Designing a minibinder against a response regulatory domain

The target is a response regulatory domain-containing protein, and its sequence here may be just one domain of it: MSMRCLLVDDSIRFLEAARSLLERDGIPVVGVALSGTEALAQAAELTPDIVLVDLELDGESGFDVAVELTRSVSCVIILISTHALDDVQELVAGSPARGFLPKSALSARAIRELLGGDGEGPPA

The binding site combines a target helix, running from Ile12 to Asp25, with loops that carry Ser11, Thr82 and Lys103 to Ser107. Nonpolar residues such as Phe14, Ala17 and Leu21 lie along that helix between two arginines, Arg13 and Arg24.

The starting design is a minibinder of 92 residues: GLSEEELREKARELKEFIMSKIEDEDEEIDDKEIAERLRGDFGYDEEDAITLAKMLKRQINAAKSIEEAKEYVAEFIEAVIKVEEERIRASQ

This is the structural model for those sequences.
């Protein structure tokens, strides 16, 4: 299953290194964005299936970016953070995101599980 | 900051460190050591370095062969190098 991904984070070091790892893991990263403004522009241009948005963007909230993305383009949003879900649970629950992943748990498998991937097909 | 020459030397050292662990099937990949080197030598913030090291370790462990695992490492190191080369040029 091809999951064309846009990755949003305020660290260019993280973006490009994570892109390399995700692409090797079978997730095409069609764009990277350092800000909400860049993310909105790229999502409109590239029409990704999935947008991974860091909750902590320099000077802005990934929650706000997720809200704007869902109003502007047809994509699935996954929020990511270095914090555990318990620390951001209220914010994530109020967001339009499909789900949340700690950044340390990023993988094609974790993303597929959030999306309800139909690989092995164990009972729901 | 690192010069481009120093950058490539540090990158080669990290690549060789990881690859030597891949070749020794009795040793586990030490994602904490990888993270420490990413942070210390390449300027990654601590939590991002830990994240990336864990992602790389999972890919190495899931690789179908030693050759495939080494290819993953080489591609990762090249991504790190490219970003740092651009940052060095921009800091002039």

It meets the target mainly through its third and fourth helices. All structures and effects on binding described here are computed rather than measured. Each candidate makes replacements in the binder and is compared with the template, the best design so far.

1. Does Tyr72, which lies in the fourth helix against the target's Arg24, need its hydroxyl? With Tyr72 to Phe, computed binding is about the same, and the template stays. The new ring still rests on Arg24, suggesting that the hydroxyl adds little here.

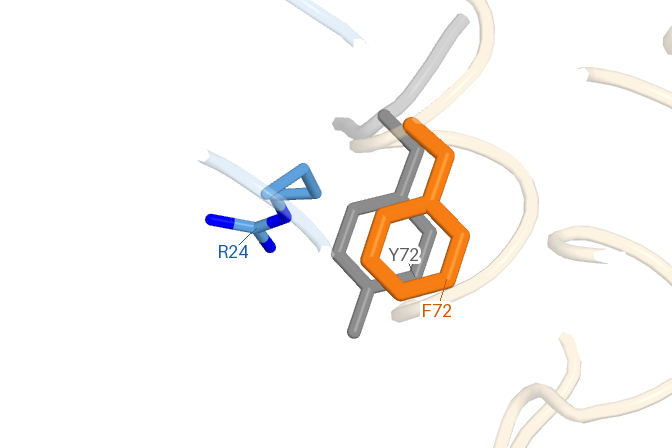
Tyr72 to Phe beside the target's Arg24, with the old side chain in gray, the new one in orange and the target residue in blue. Throughout, dashed lines are the polar contacts of just the one model drawn; the description keeps to bonds found in a majority of the models.

2. Glu84, in the fourth helix, forms a salt bridge with the target's Arg13. What does Glu84 to Lys do? The modelled interface deteriorates sharply, and the binder has no reliable placement. The likely reason is that an attraction to the arginine becomes a repulsion.

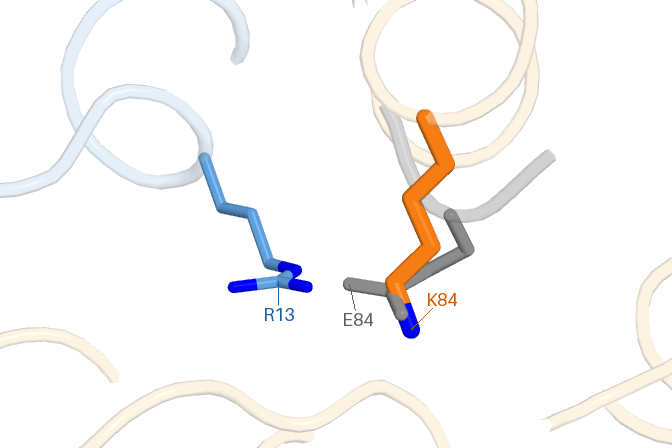
Glu84 to Lys, with the target's Arg13.

3. In the third helix, Thr51 touches the target's Phe14 and Lys103, while Met55 touches its Leu21, Leu22 and Leu106. How do Thr51 to Arg and Met55 to Tyr fare together? The candidate is predicted to bind far worse, and its position is uncertain. The bulkier side chains may crowd this largely nonpolar patch, though either replacement could be responsible.

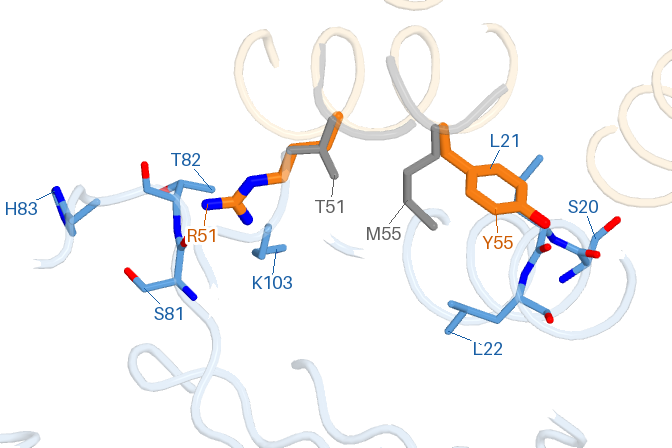
Thr51 to Arg and Met55 to Tyr laid onto the template's pose, with target residues including Leu21, Leu22, Thr82 and Lys103.

4. Tyr44, in the loop before the third helix, leans on the target's Arg13. What follows from Tyr44 to Lys? Computed binding goes down steeply, with no dependable arrangement of the two proteins. An aromatic ring is a good partner for arginine, whereas lysine probably repels it.

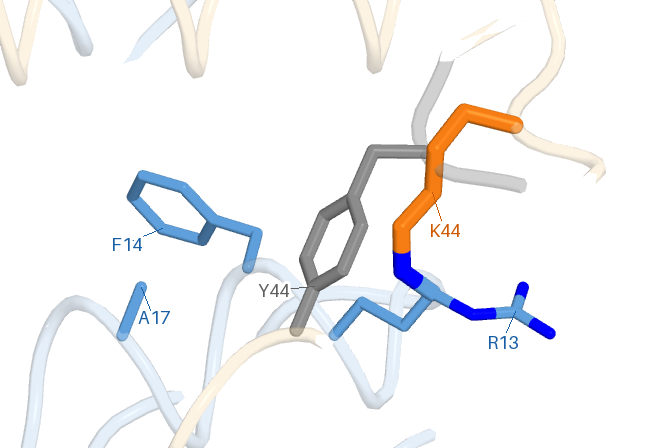
Tyr44 to Lys, with the target's Arg13, Phe14 and Ala17.

5. Phe42, in the second helix, hydrogen-bonds through its backbone to the target's Arg13. Does Phe42 to Met make a difference? The candidate comes out far behind in the prediction. Met42 only grazes Arg13, and the binder's Glu71 stops packing against the target's Arg24. The ring may help hold the binder in shape, although the contacts alone do not explain so large a loss.

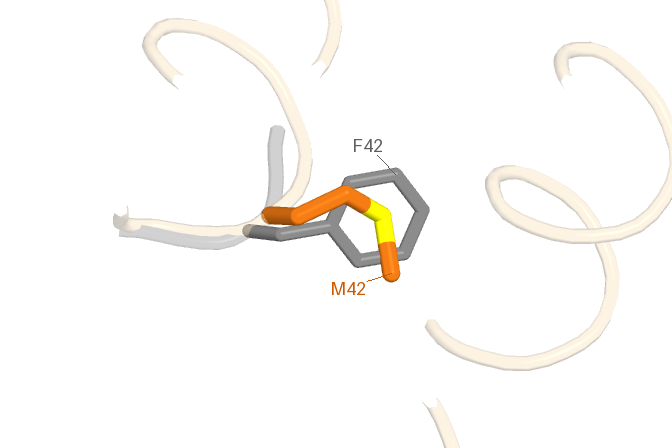
Phe42 to Met, with no target residue close enough to draw.

6. Leu52, in the third helix, sits against the target's Phe14, Ala17 and Ala18, and Arg87, in the fourth, lies against the target's Arg13. What happens with Leu52 to Asp plus Arg87 to Met? The modelled interface improves, and this candidate becomes the template. Met87 keeps the Arg13 contact, while Asp52 only brushes the target. The binder's Met55 now reaches Phe14, Ala17 and Ala18. Its Asp48 moves away from the target's like-charged Asp9, but also loses contact with Phe14 and a salt bridge to the target's Lys103. Relief of repulsion at Arg13 is a plausible cause of the gain, with Met55 covering for the leucine, but neither replacement is tested alone.

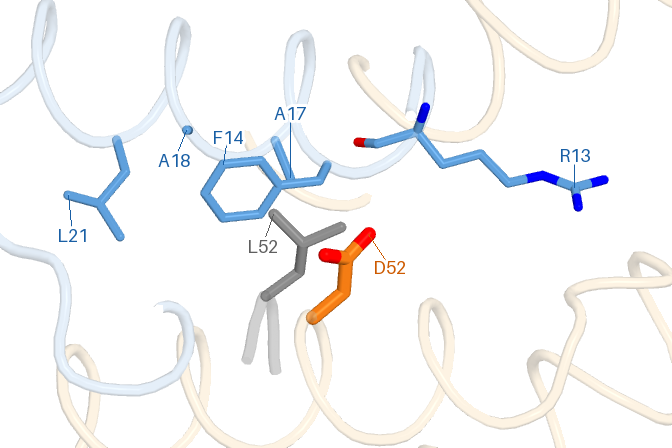
Leu52 to Asp, with the target's Arg13, Phe14, Ala17, Ala18 and Leu21.

7. The binder's loop residue Asp45 skims the target's Arg13, and Tyr72 now touches the target's Arg24 and hydrogen-bonds to its Asp25. How do Asp45 to Leu and Tyr72 to Phe perform together? They greatly underperform in silico, leaving the binder's placement unresolved. Since Phe72 is tolerated in the first candidate, suspicion falls on the negative charge lost near Arg13, though this time a hydrogen bond is removed too.

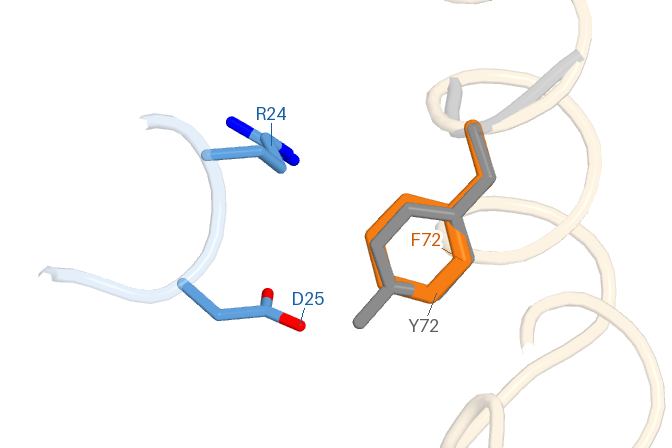
Tyr72 to Phe laid onto the template's pose, with the target's Arg24 and Asp25.

8. Glu46, early in the third helix, has no consistent contact with the target. What comes of Glu46 to Arg? Computed binding drops a long way, and no trustworthy docking emerges. Direct contacts offer no explanation, but reversing a charge in this acidic stretch may weaken its attraction to the target's basic residues.

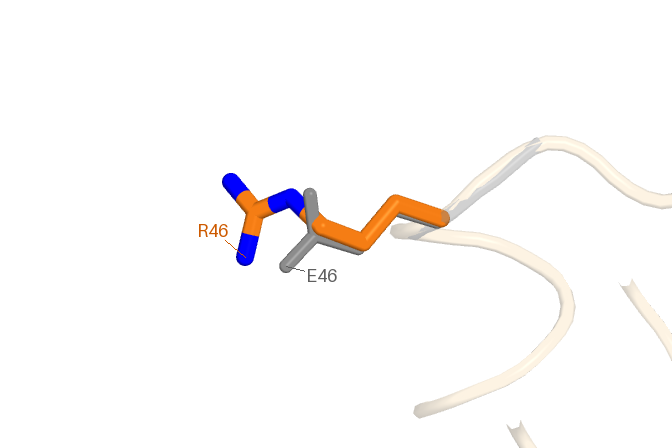
Glu46 to Arg laid onto the template's pose, with no target residue near enough to show.

9. Asp52 lightly touches the target's Arg13, Phe14 and Ala17. What does the longer reach of Asp52 to Glu bring? The prediction is about level, so the template keeps Asp52. Glu52 rests against Arg13 and Ala17 and hydrogen-bonds to the backbone of Phe14. However, the binder's Gln59 and Tyr72 lose their hydrogen bonds to the target's Asp25, so gains and losses may cancel.

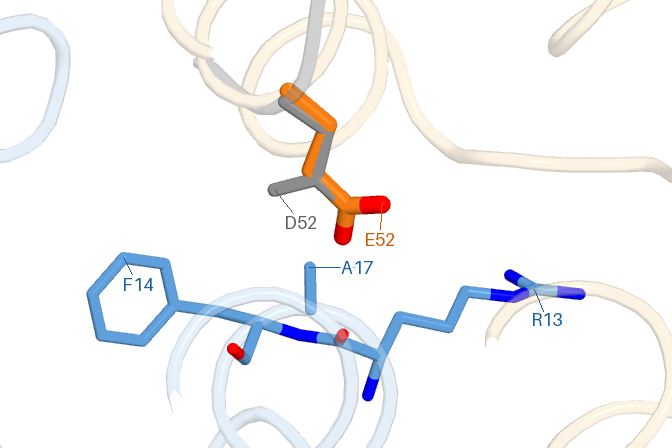
Asp52 to Glu, with the target's Arg13, Phe14 and Ala17.

10. Gln59, in the third helix, touches the target's Leu21 and hydrogen-bonds to its Asp25, while Lys82, in the fourth, forms a salt bridge with the target's Glu16. What about Gln59 to His with Lys82 to Tyr? The pair is predicted to bind much worse, without a credible bound position. Losing the salt bridge or fitting rigid rings into the interface could be the cause, and the two replacements cannot be judged separately.

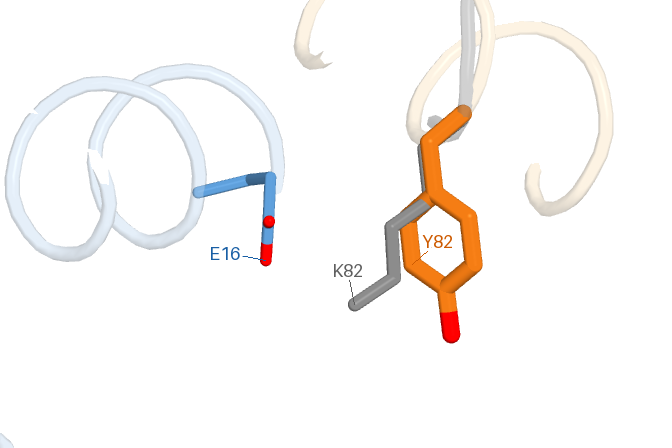
Lys82 to Tyr laid onto the template's pose, with the target's Glu16.

11. Tyr72 contacts the target's Arg24 and Asp25. What if Tyr72 to Ile removes the ring? The modelled interface holds roughly steady, and the template is retained. Ile72 still meets Arg24, and a new salt bridge from the binder's Glu68 to that arginine may offset the hydrogen bonds lost at Asp25. This tolerance points further toward Asp45 to Leu as the problem in the seventh candidate.

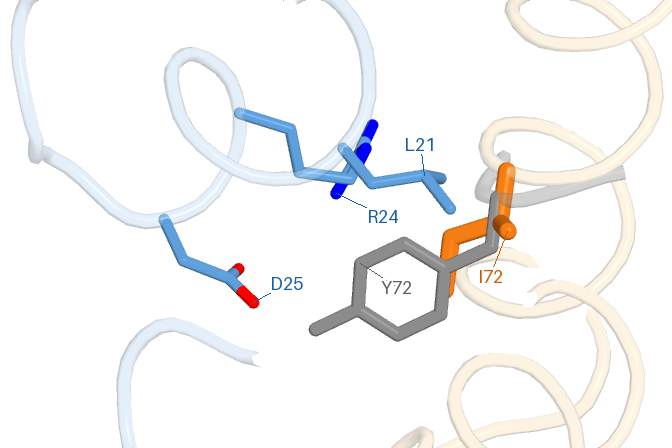
Tyr72 to Ile, with the target's Leu21, Arg24 and Asp25.

12. Gln59 lies against the target's Leu21 and bonds to its Asp25. What is the effect of shortening it, Gln59 to Asn? This candidate comes out ahead in the prediction and becomes the template. Asn59 stays on Leu21 but now hydrogen-bonds to the backbone of the target's Leu106. The binder's Tyr72 also reaches Leu21, and its Glu68 takes over from Glu75 in a salt bridge to the target's Arg24. The shorter amide seems to suit the target's loop, even though the binder's Arg58 loses a hydrogen bond there.

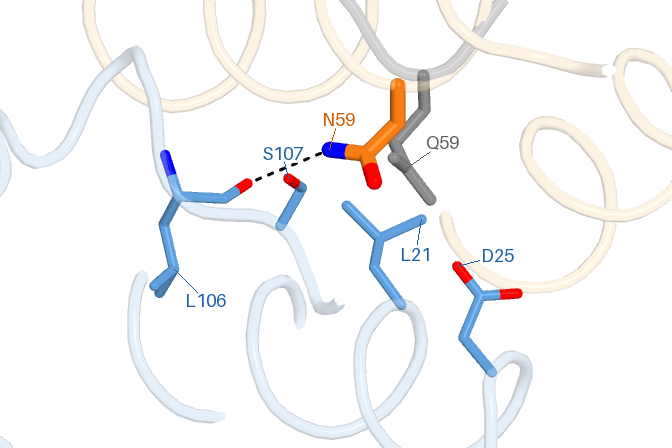
Gln59 to Asn, with the target's Leu21, Asp25, Leu106 and Ser107.

13. Val83, in the fourth helix, nestles against the target's Ile12, Arg13 and Glu16. How does Val83 to Lys fare? The modelled interface deteriorates severely, and the binder cannot be placed with confidence. Lysine might have paired with Glu16, but it probably disturbs compact packing and brings positive charge too near Arg13.

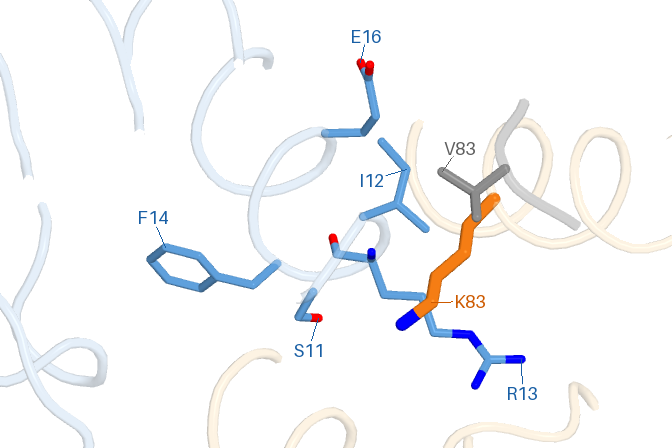
Val83 to Lys laid onto the template's pose, with target residues including Ile12, Arg13 and Glu16.

14. Gly1 makes no lasting target contact, while Lys54, in the third helix, touches the target's Ser104. Do Gly1 to Ser and Lys54 to Leu matter? Computed binding hardly moves, and neither is kept. Leu54 also touches Ser104, so this contact apparently needs no charge.

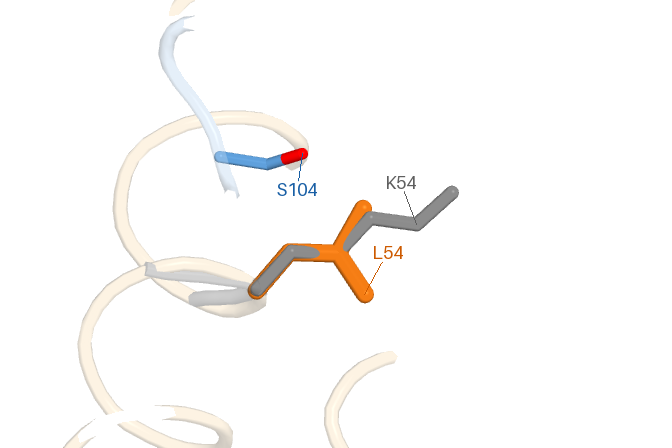
Lys54 to Leu, with the target's Ser104.

15. Neither the binder's own Glu16, in the first helix, nor its Ala62, in the third, steadily touches the target. What results from Glu16 to Ala with Ala62 to Gly? The candidate performs much like the template in silico and is not adopted. Gly62 comes just within reach of the target's Arg109, and the binder's Asn59 adds a contact with the target's Ser107. These changes appear to be peripheral.

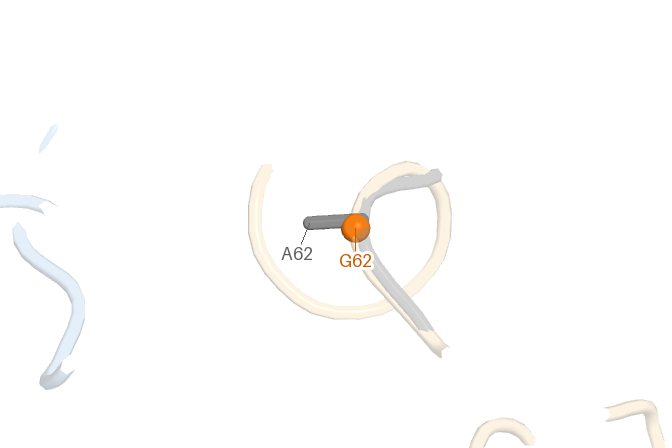
Ala62 to Gly, with no target residue within drawing distance.

16. Asp48, in the third helix, hydrogen-bonds to the target's Ser11 and touches its Arg13. What does Asp48 to Glu change? It is predicted to bind about equally well, so Asp48 stays. Glu48 keeps the hydrogen bond and forms a salt bridge with Arg13, while the binder's Lys82 loses its packing against the target's Glu16. That loss, or the cost of ordering a longer side chain, may balance the new bridge.

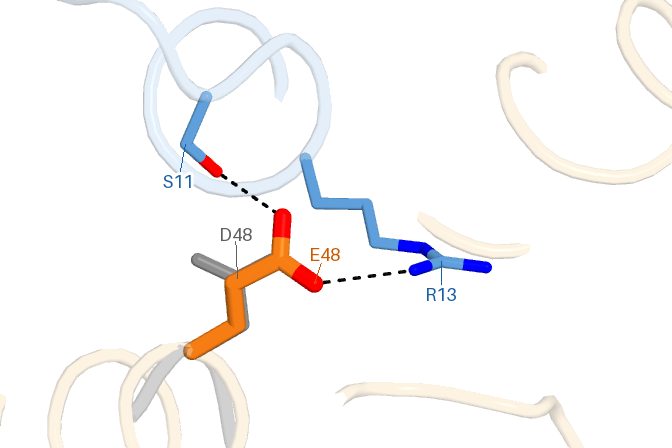
Asp48 to Glu, with the target's Ser11 and Arg13.

17. Ser91, at the tip of the fourth helix, has no regular partner on the target. How does Ser91 to Ala turn out? It falls far behind in the prediction. Ala91 makes no steady contact either, but the binder sits differently on the target. Local contacts do not account for this.

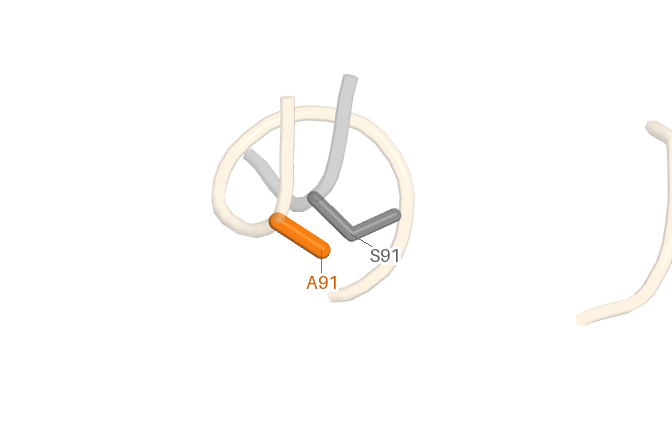
Ser91 to Ala, with the old binder laid onto the new pose and no target residue close enough to draw.

The best design is the twelfth candidate, carrying Leu52 to Asp, Gln59 to Asn and Arg87 to Met. Its interface is modelled with confidence, and it is predicted to bind far better than the starting design.

Its sequence is: GLSEEELREKARELKEFIMSKIEDEDEEIDDKEIAERLRGDFGYDEEDAITDAKMLKRNINAAKSIEEAKEYVAEFIEAVIKVEEEMIRASQ

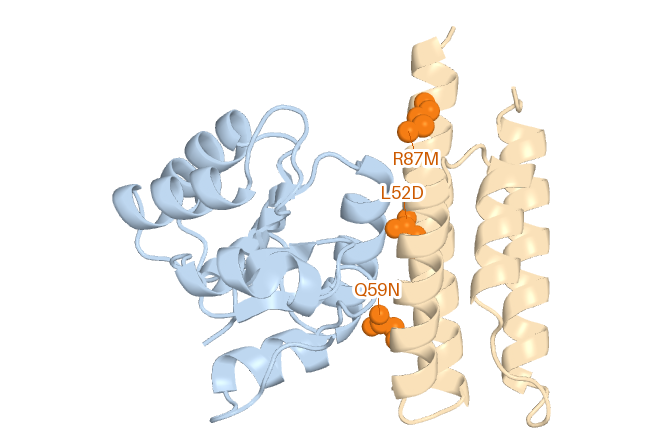
The whole final complex, with the target in pale blue, the binder in pale orange and the side chains that differ from the start as orange spheres.

Around the target's Arg13, the predictions favor a binder with acidic and uncharged side chains: Glu84 for a salt bridge, Asp or Glu at 48 and 52, aromatic Tyr44, compact Val83 and probably a neutral residue such as Met at 87. They also favor keeping Phe42, Glu46 and probably Asp45, and, for reasons that remain unclear, Ser91.

Across the middle of the site, the binder's Thr51 and flexible, nonpolar Met55 cover the target's hydrophobic patch, and the short amide of Asn59 is favored beside the backbone of the target's Leu106. At the far end, the binder's Glu68 and Glu71 pair with the target's Arg24. Binder positions 54 and 72 can accept nonpolar alternatives.

The predictions argue against enlarging binder positions 51 and 55 together, or putting rings at both 59 and 82. Most consistently, they disfavor new positive charge near the target's Arg13, as at binder positions 44, 83 and 84.